# Mutating an antibody against a Streptomyces barrel protein

The target is a Streptomyces protein with an allene oxide cyclase barrel-like domain. Its binding site combines strands bearing hydrophobic and charged side chains with loops rich in acidic residues.

Target sequence: MLRYLSVGKGFQLFAQEDGKTTLGDHFVFHDDLQDADGTVVGRDAGVCTLASDRSYQLNVTMELPGGCVTAQGFVENELGLLAVTGGTEIYRQVRGDVRIGKSGEEGLDVTLRITGVLAP

Starting antibody Fv: VH: QVQLLQSGAELVRPGSSVKISCKASGYTFTSRFMHWVKQRPGQGLEWIGQIDPEDGDTHYNGNFRDKATLTADKSSSTAYMHLSSLTSEDSAVYFCARANSHFFALYYWGQGTLVTVSA VL: DIQMTQSPASLSVSVGETVTITCRASENVFLGLIWYQQKQGKSPQLLVYAYENRRDGVPSRFSGSGSGTQYSLKINSLQSEDFGSYYCQHSASYPSTFGAGTKLEIK

In silico complex, binder last:
Amino acid sequence: MLRYLSVGKGFQLFAQEDGKTTLGDHFVFHDDLQDADGTVVGRDAGVCTLASDRSYQLNVTMELPGGCVTAQGFVENELGLLAVTGGTEIYRQVRGDVRIGKSGEEGLDVTLRITGVLAP
Amino acid sequence: QVQLLQSGAELVRPGSSVKISCKASGYTFTSRFMHWVKQRPGQGLEWIGQIDPEDGDTHYNGNFRDKATLTADKSSSTAYMHLSSLTSEDSAVYFCARANSHFFALYYWGQGTLVTVSA
Amino acid sequence: DIQMTQSPASLSVSVGETVTITCRASENVFLGLIWYQQKQGKSPQLLVYAYENRRDGVPSRFSGSGSGTQYSLKINSLQSEDFGSYYCQHSASYPSTFGAGTKLEIK
């Protein structure tokens, strides 16, 4: 189980000009991932494609010590459970999920519940 | 416990410059963006720009790109805003404010620094 | 730039009344919509972020709502401490911008 505090570093919404629908709008983001000591140990980037006023499909790549992990899922209201879709390097055989939850008002808790991490 | 303590009020002459400080405590200074906001007397809020204290990266409101310069000192946990070529239009209260993690809402605000530009 | 049109500019109401302040964005700002309260002589205070999420410690009489380009802050059963100015802000793109503000006066 790997736990990080996700801290936003960039966010941009791309939406249709006339506002007739949110379906198909998207926003892009990138974050730092901090350990329990507040040290930046990784980063992530991704895209959210809006499905409704309150929901979106999330695709993210997490750059971690030793390699990358990719995940995706359907998210409502800031909280989500993402399926791990792949990895690189020591993570190339990983299986599991990523839980995103609130960490008070200071950030998002990102918890990777994964198996198959290889020795470096 | 998060605190942003700004430097004191400034009375300055037109054409001069001023540097406002914002000392952060109660959190890891480099972990969040610092924003700066202008409020002219009796008027609303105007976003000046932001800085990432970790690497010094900045984004400015275009109206302030030639007016404000944002810097940060990691060793003292202090953000700075330098305002140049001051005119009466620059007379305002200036706030530093720390963003949250992902929606960039300004959770914590300094007390404000009054800058008065007069002859 | 995204423009935030906030209304009304001012409002005089009595304690116990319910008010709604609106903010219209020139483009969709979805999760980037934020509300602040500023009492005279004080720094702004965050009330609501991501259009509907109250900051911890903000009374439940404050509620945010909206979608796309249209957003509202509702204050149920006004208290005497609720007077002041209210601002919306977007953080959906650079530059971030604020609405012009709503001055809430209690009579």

All structures and outcomes here are computed rather than measured. Each step is compared with the parent, the best design so far. Antibody residues are marked VH or VL, and all others belong to the target. Numbering is sequential along each chain.

## Step 1

Is D to Q at VH position 52 bad news for predicted binding?

Prediction: Yes, binding suffers, and the parent stays. VH D52 forms a salt bridge with target K9, which neutral glutamine cannot do. That loss is a plausible cause, but the variant cannot be placed reliably on the target.

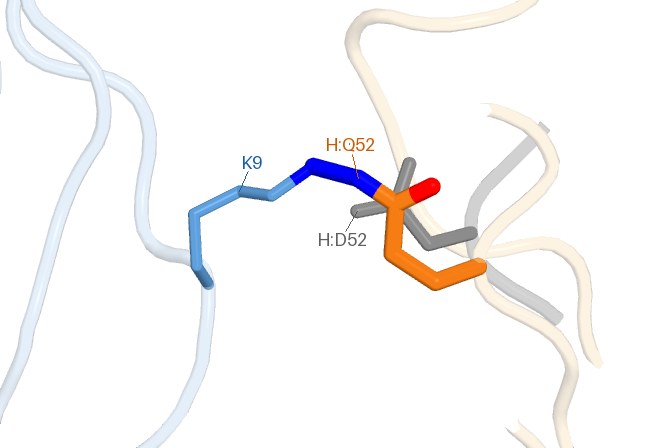
D to Q at VH position 52 beside target K9, with the old side chain gray, the new one orange and the target blue. In every panel, a dashed line is a polar contact in that particular model; the discussion ignores those that don't recur across predictions.

## Step 2

True or false: R to Y at VH position 32 boosts predicted affinity?

Prediction: True, affinity goes up, and this variant becomes the parent. Both residues rest against target V7 and hydrogen-bond to the E106 backbone. Tyrosine trades arginine's salt bridge with E106 for packing and a side-chain hydrogen bond, while VH S31 gains a hydrogen bond to target Q34. A ring with a polar tip seems to suit this spot better than a flexible cation.

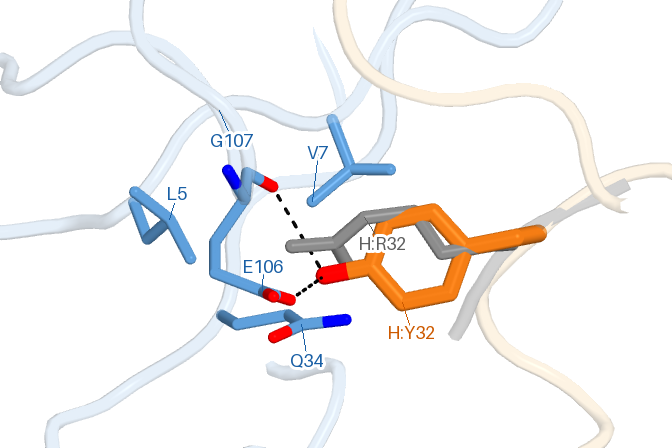
R to Y at VH position 32, with target V7, Q34 and E106.

## Step 3

Does Y to W at VH position 32 make a weaker predicted binder?

Prediction: Yes, a weaker one, so tyrosine stays. Tryptophan still lies against target V7 and E106 but loses the hydrogen bonds, and VH H102 loses its packing along target S6, V7 and G8. The larger ring lacks the hydroxyl and may disturb the neighbouring loop.

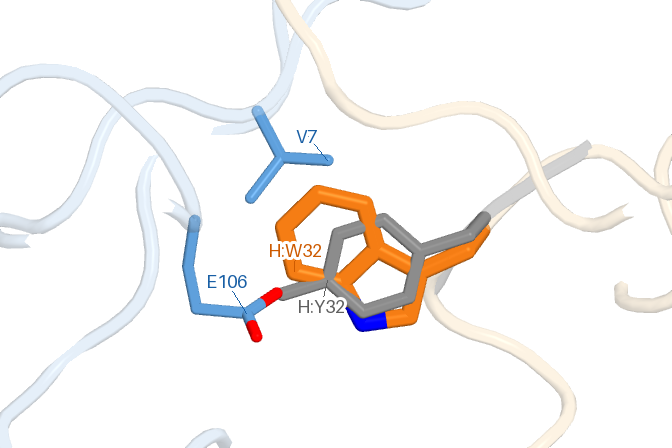
Y to W at VH position 32, with target V7 and E106.

## Step 4

With F to L at VL position 30, is predicted binding increased, decreased or unchanged?

Prediction: Increased, and the mutation is kept. Phenylalanine touches target L50 and D53, whereas leucine settles against L13 and T22. VL N28 gains contact with target G19, though VL Y51 loses a hydrogen bond to the D53 backbone. A smaller side chain that remains hydrophobic appears to fit better.

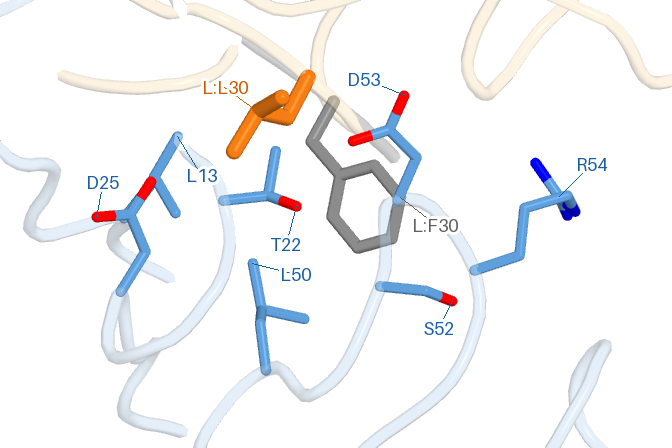
F to L at VL position 30, with target L13, T22, L50 and D53.

## Step 5

Does N to Y at VL position 53 help or harm predicted binding?

Prediction: It harms binding and is dropped. Asparagine only grazes target R54, while tyrosine leans on N77. The salt bridge between VL E52 and target R54 disappears, which may cost more than the new contact returns.

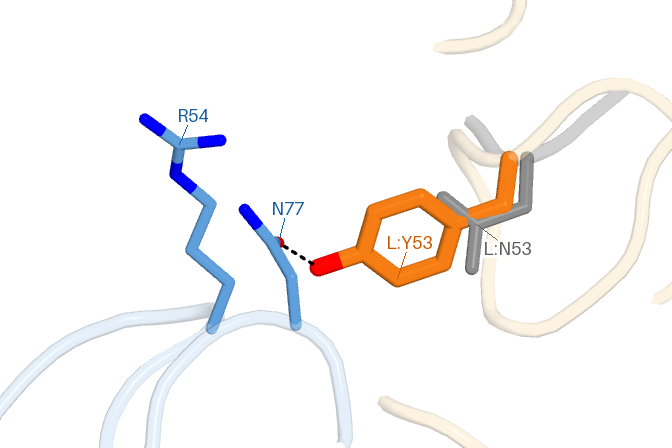
N to Y at VL position 53, with target R54 and N77.

## Step 6

Are S to E at VH position 31 and R to D at VH position 98 bad news for predicted binding?

Prediction: Yes, binding suffers greatly, and neither is kept. In the parent, VH S31 hydrogen-bonds to target Q34 and VH R98 pairs with E106. Added negative charge near an acidic loop could be repulsive, but the variant has no trustworthy pose and the mutations cannot be judged separately.

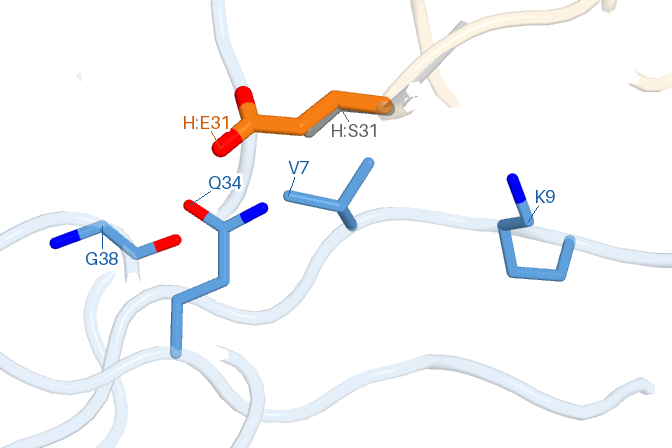
S to E at VH position 31, laid onto the parent's pose, with target V7, K9 and Q34.

## Step 7

True or false: F to Y at VH position 103 with G to R at VL position 32 boosts predicted affinity?

Prediction: True, affinity rises, and both carry forward. VH Y103 keeps the ring's contact with target E78 and adds a hydrogen bond. VL R32 reaches target F11, where glycine has no lasting contact. Meanwhile, VH R98 switches its salt bridge from target E106 to E105. Either mutation, or both, could supply the gain.

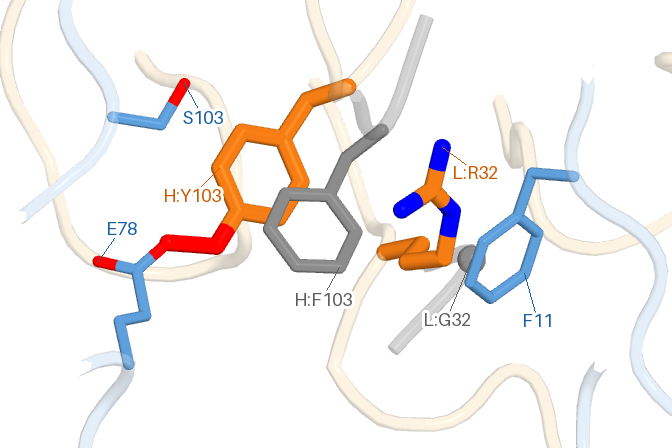
F to Y at VH position 103 and G to R at VL position 32, with target F11, E78 and S103.

## Step 8

Does L to N at VL position 31 make a weaker predicted binder?

Prediction: Yes, far weaker, so leucine stays. Leucine lies against target D53 and R54, whereas asparagine offers only a hydrogen bond to the D53 backbone. VH contacts with target E105 and E106 also rearrange. Covering the carbon portions of these charged residues seems more valuable than adding a polar partner.

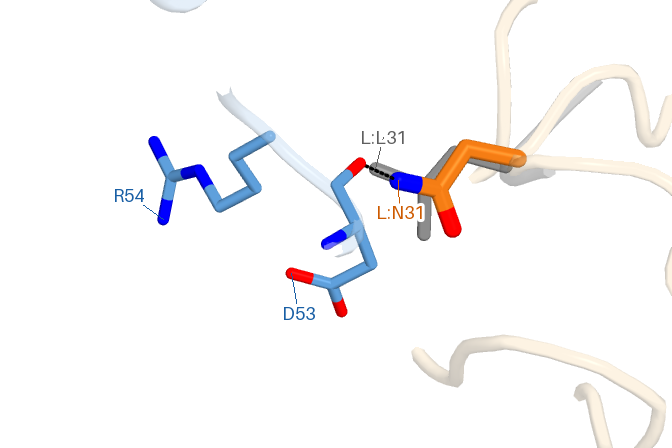
L to N at VL position 31, with target D53 and R54.

## Step 9

With S to T at VH position 31 and L to N at VL position 31, is predicted binding increased, decreased or unchanged?

Prediction: Decreased, and the parent stands. VH T31 retains the hydrogen bond to target Q34, touches V7 and bonds to K9 through its own backbone. VL N31 merely brushes target D53 and R54. The decline is smaller than with asparagine alone, so threonine may partly offset the lost leucine packing.

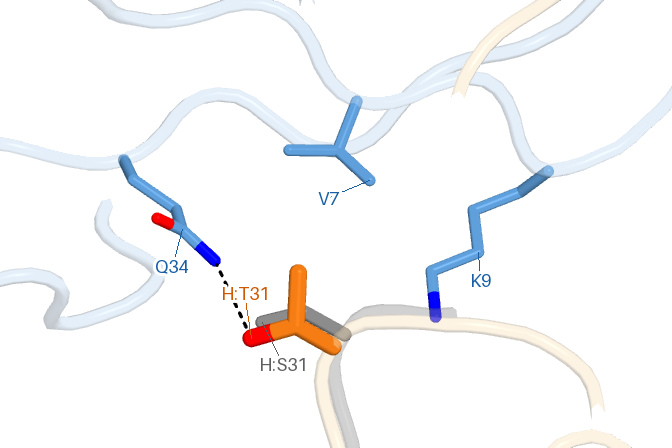
S to T at VH position 31, with target V7, K9 and Q34.

## Step 10

Do E to D at VH position 54 and A to L at VL position 92 help or harm predicted binding?

Prediction: Neither, really, so the parent stays. VL L92 exchanges alanine's backbone hydrogen bond with target L13 for packing against L13 and F27. VH E54 hardly reaches target K9, while VH D54 sits near the similarly charged target D32. Better hydrophobic contact and added repulsion may cancel.

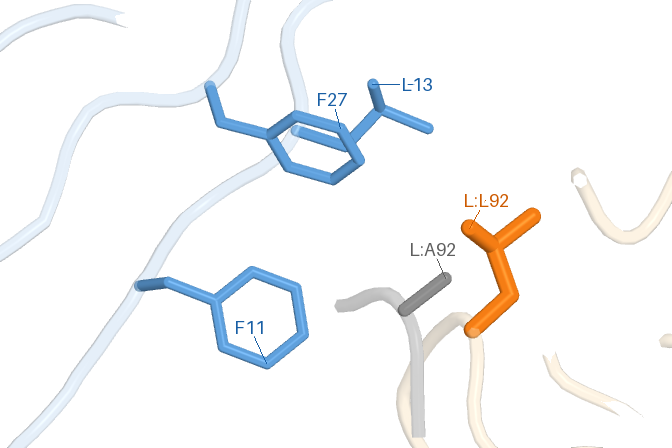
A to L at VL position 92, with target F11, L13 and F27.

## Step 11

Are N to T at VH position 100 and A to L at VL position 92 bad news for predicted binding?

Prediction: No, good news: binding rises, and both join the parent. VH T100 contacts target E105 as asparagine does, and VL L92 again trades a backbone bond for packing against target L13 and F27. VH F104 also gains contact with target F11. Fuller hydrophobic coverage may explain the gain, although neither mutation is tested alone.

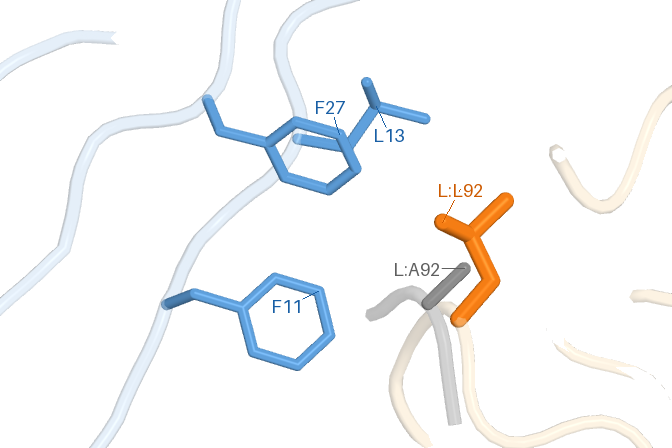
A to L at VL position 92, with target F11, L13 and F27.

## Step 12

True or false: L to T at VL position 30 with L to F at VL position 31 boosts predicted affinity?

Prediction: False; affinity falls sharply, and both leucines stay. In this parent, VL L30 nestles among target L13, F27, L50 and D53, while threonine only skims the surface. VL F31 keeps contact with target D53 but loses R54. Threonine may be too small and polar, or the ring poorly shaped, or both.

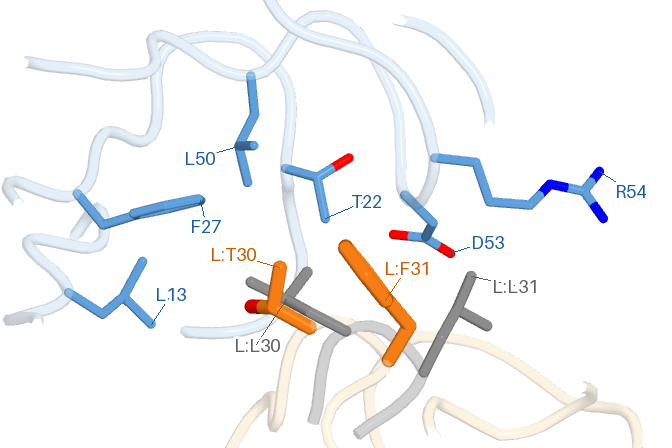
L to T at VL position 30 and L to F at VL position 31, with target L13, F27, L50, D53 and R54.

## Step 13

Do T to R at VH position 100 and S to P at VH position 101 make a weaker predicted binder?

Prediction: Yes, a weaker one, and both are dropped. VH R100 keeps contact with target E105 and adds hydrogen bonds to S103 and G104. VH P101 touches target V7, E106 and G107 but loses serine's bonds to the G8 and E105 backbones. VH H102 also loses its bonds to target D31 and S103. Proline, lacking a hydroxyl and a backbone NH, may disrupt this network, though arginine could contribute.

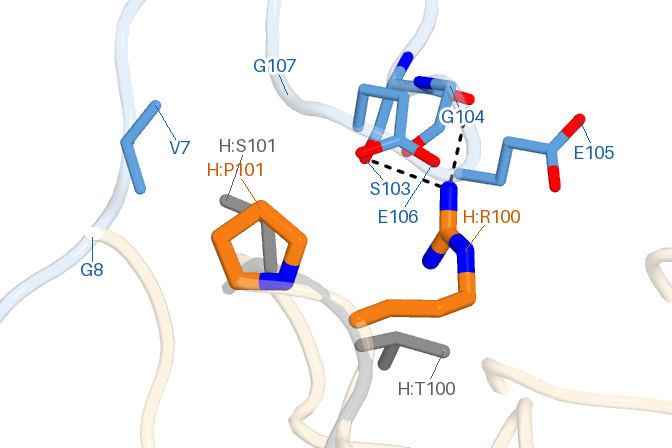
T to R at VH position 100 and S to P at VH position 101, with target G8, S103, G104 and E105.

## Step 14

With Y to R at VH position 108, is predicted binding increased, decreased or unchanged?

Prediction: Decreased, so the parent stays. Tyrosine lightly touches target E105, and arginine finds no stable target partner. Contacts appear elsewhere, including a salt bridge from VH R98 to target E106, so the contacts do not explain the decline.

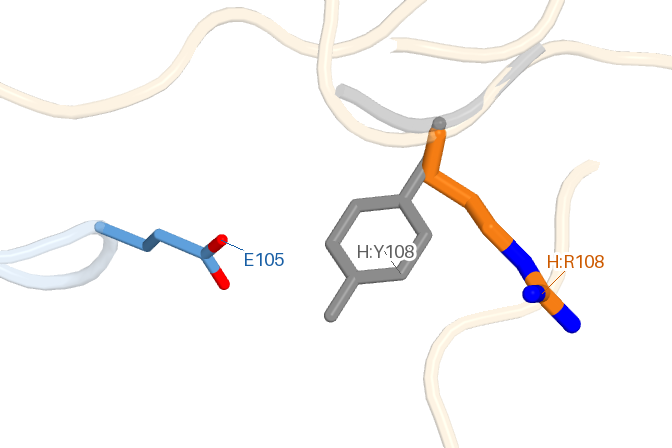
Y to R at VH position 108, with target E105.

## What this target wants

The best design comes from step 11 and is predicted to bind far better than the start. It carries VH Y32, T100 and Y103, with VL L30, R32 and L92.

Final sequence: VH: QVQLLQSGAELVRPGSSVKISCKASGYTFTSYFMHWVKQRPGQGLEWIGQIDPEDGDTHYNGNFRDKATLTADKSSSTAYMHLSSLTSEDSAVYFCARATSHYFALYYWGQGTLVTVSA VL: DIQMTQSPASLSVSVGETVTITCRASENVLLRLIWYQQKQGKSPQLLVYAYENRRDGVPSRFSGSGSGTQYSLKINSLQSEDFGSYYCQHSLSYPSTFGAGTKLEIK

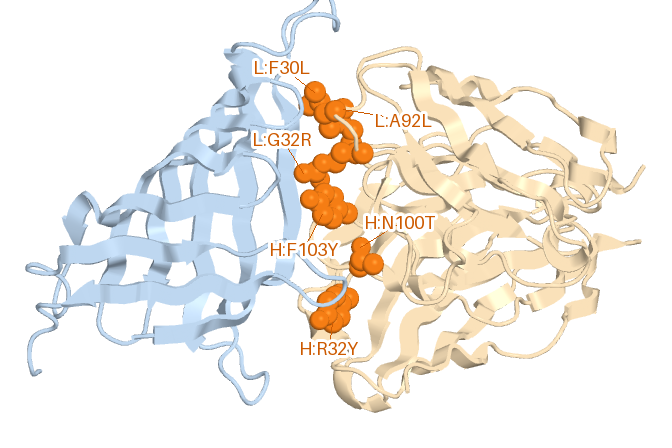
The final complex, with the target pale blue, the antibody pale orange and side chains that differ from the start as orange spheres.

On VH, the predictions favor packing combined with hydrogen bonding. VH Y32 meets target V7 and E106, while VH S101 and H102 link the strand around target G8 to the acidic loop. They also favor an acid at VH position 52, facing target K9.

On VL, they favor leucine at position 30, against the hydrophobic patch of target L13, F27 and L50, and at position 31, over target D53 and R54. VL L92 on that patch, VH Y103 at target E78, VH T100 at E105 and VL R32 are supported only as members of pairs.

The predictions argue against neutralizing VH D52, and against VH W32, VH R108, VL N31 and VL Y53. As pairs, they disfavor acids at VH positions 31 and 98, VH R100 with P101, and VL T30 with F31.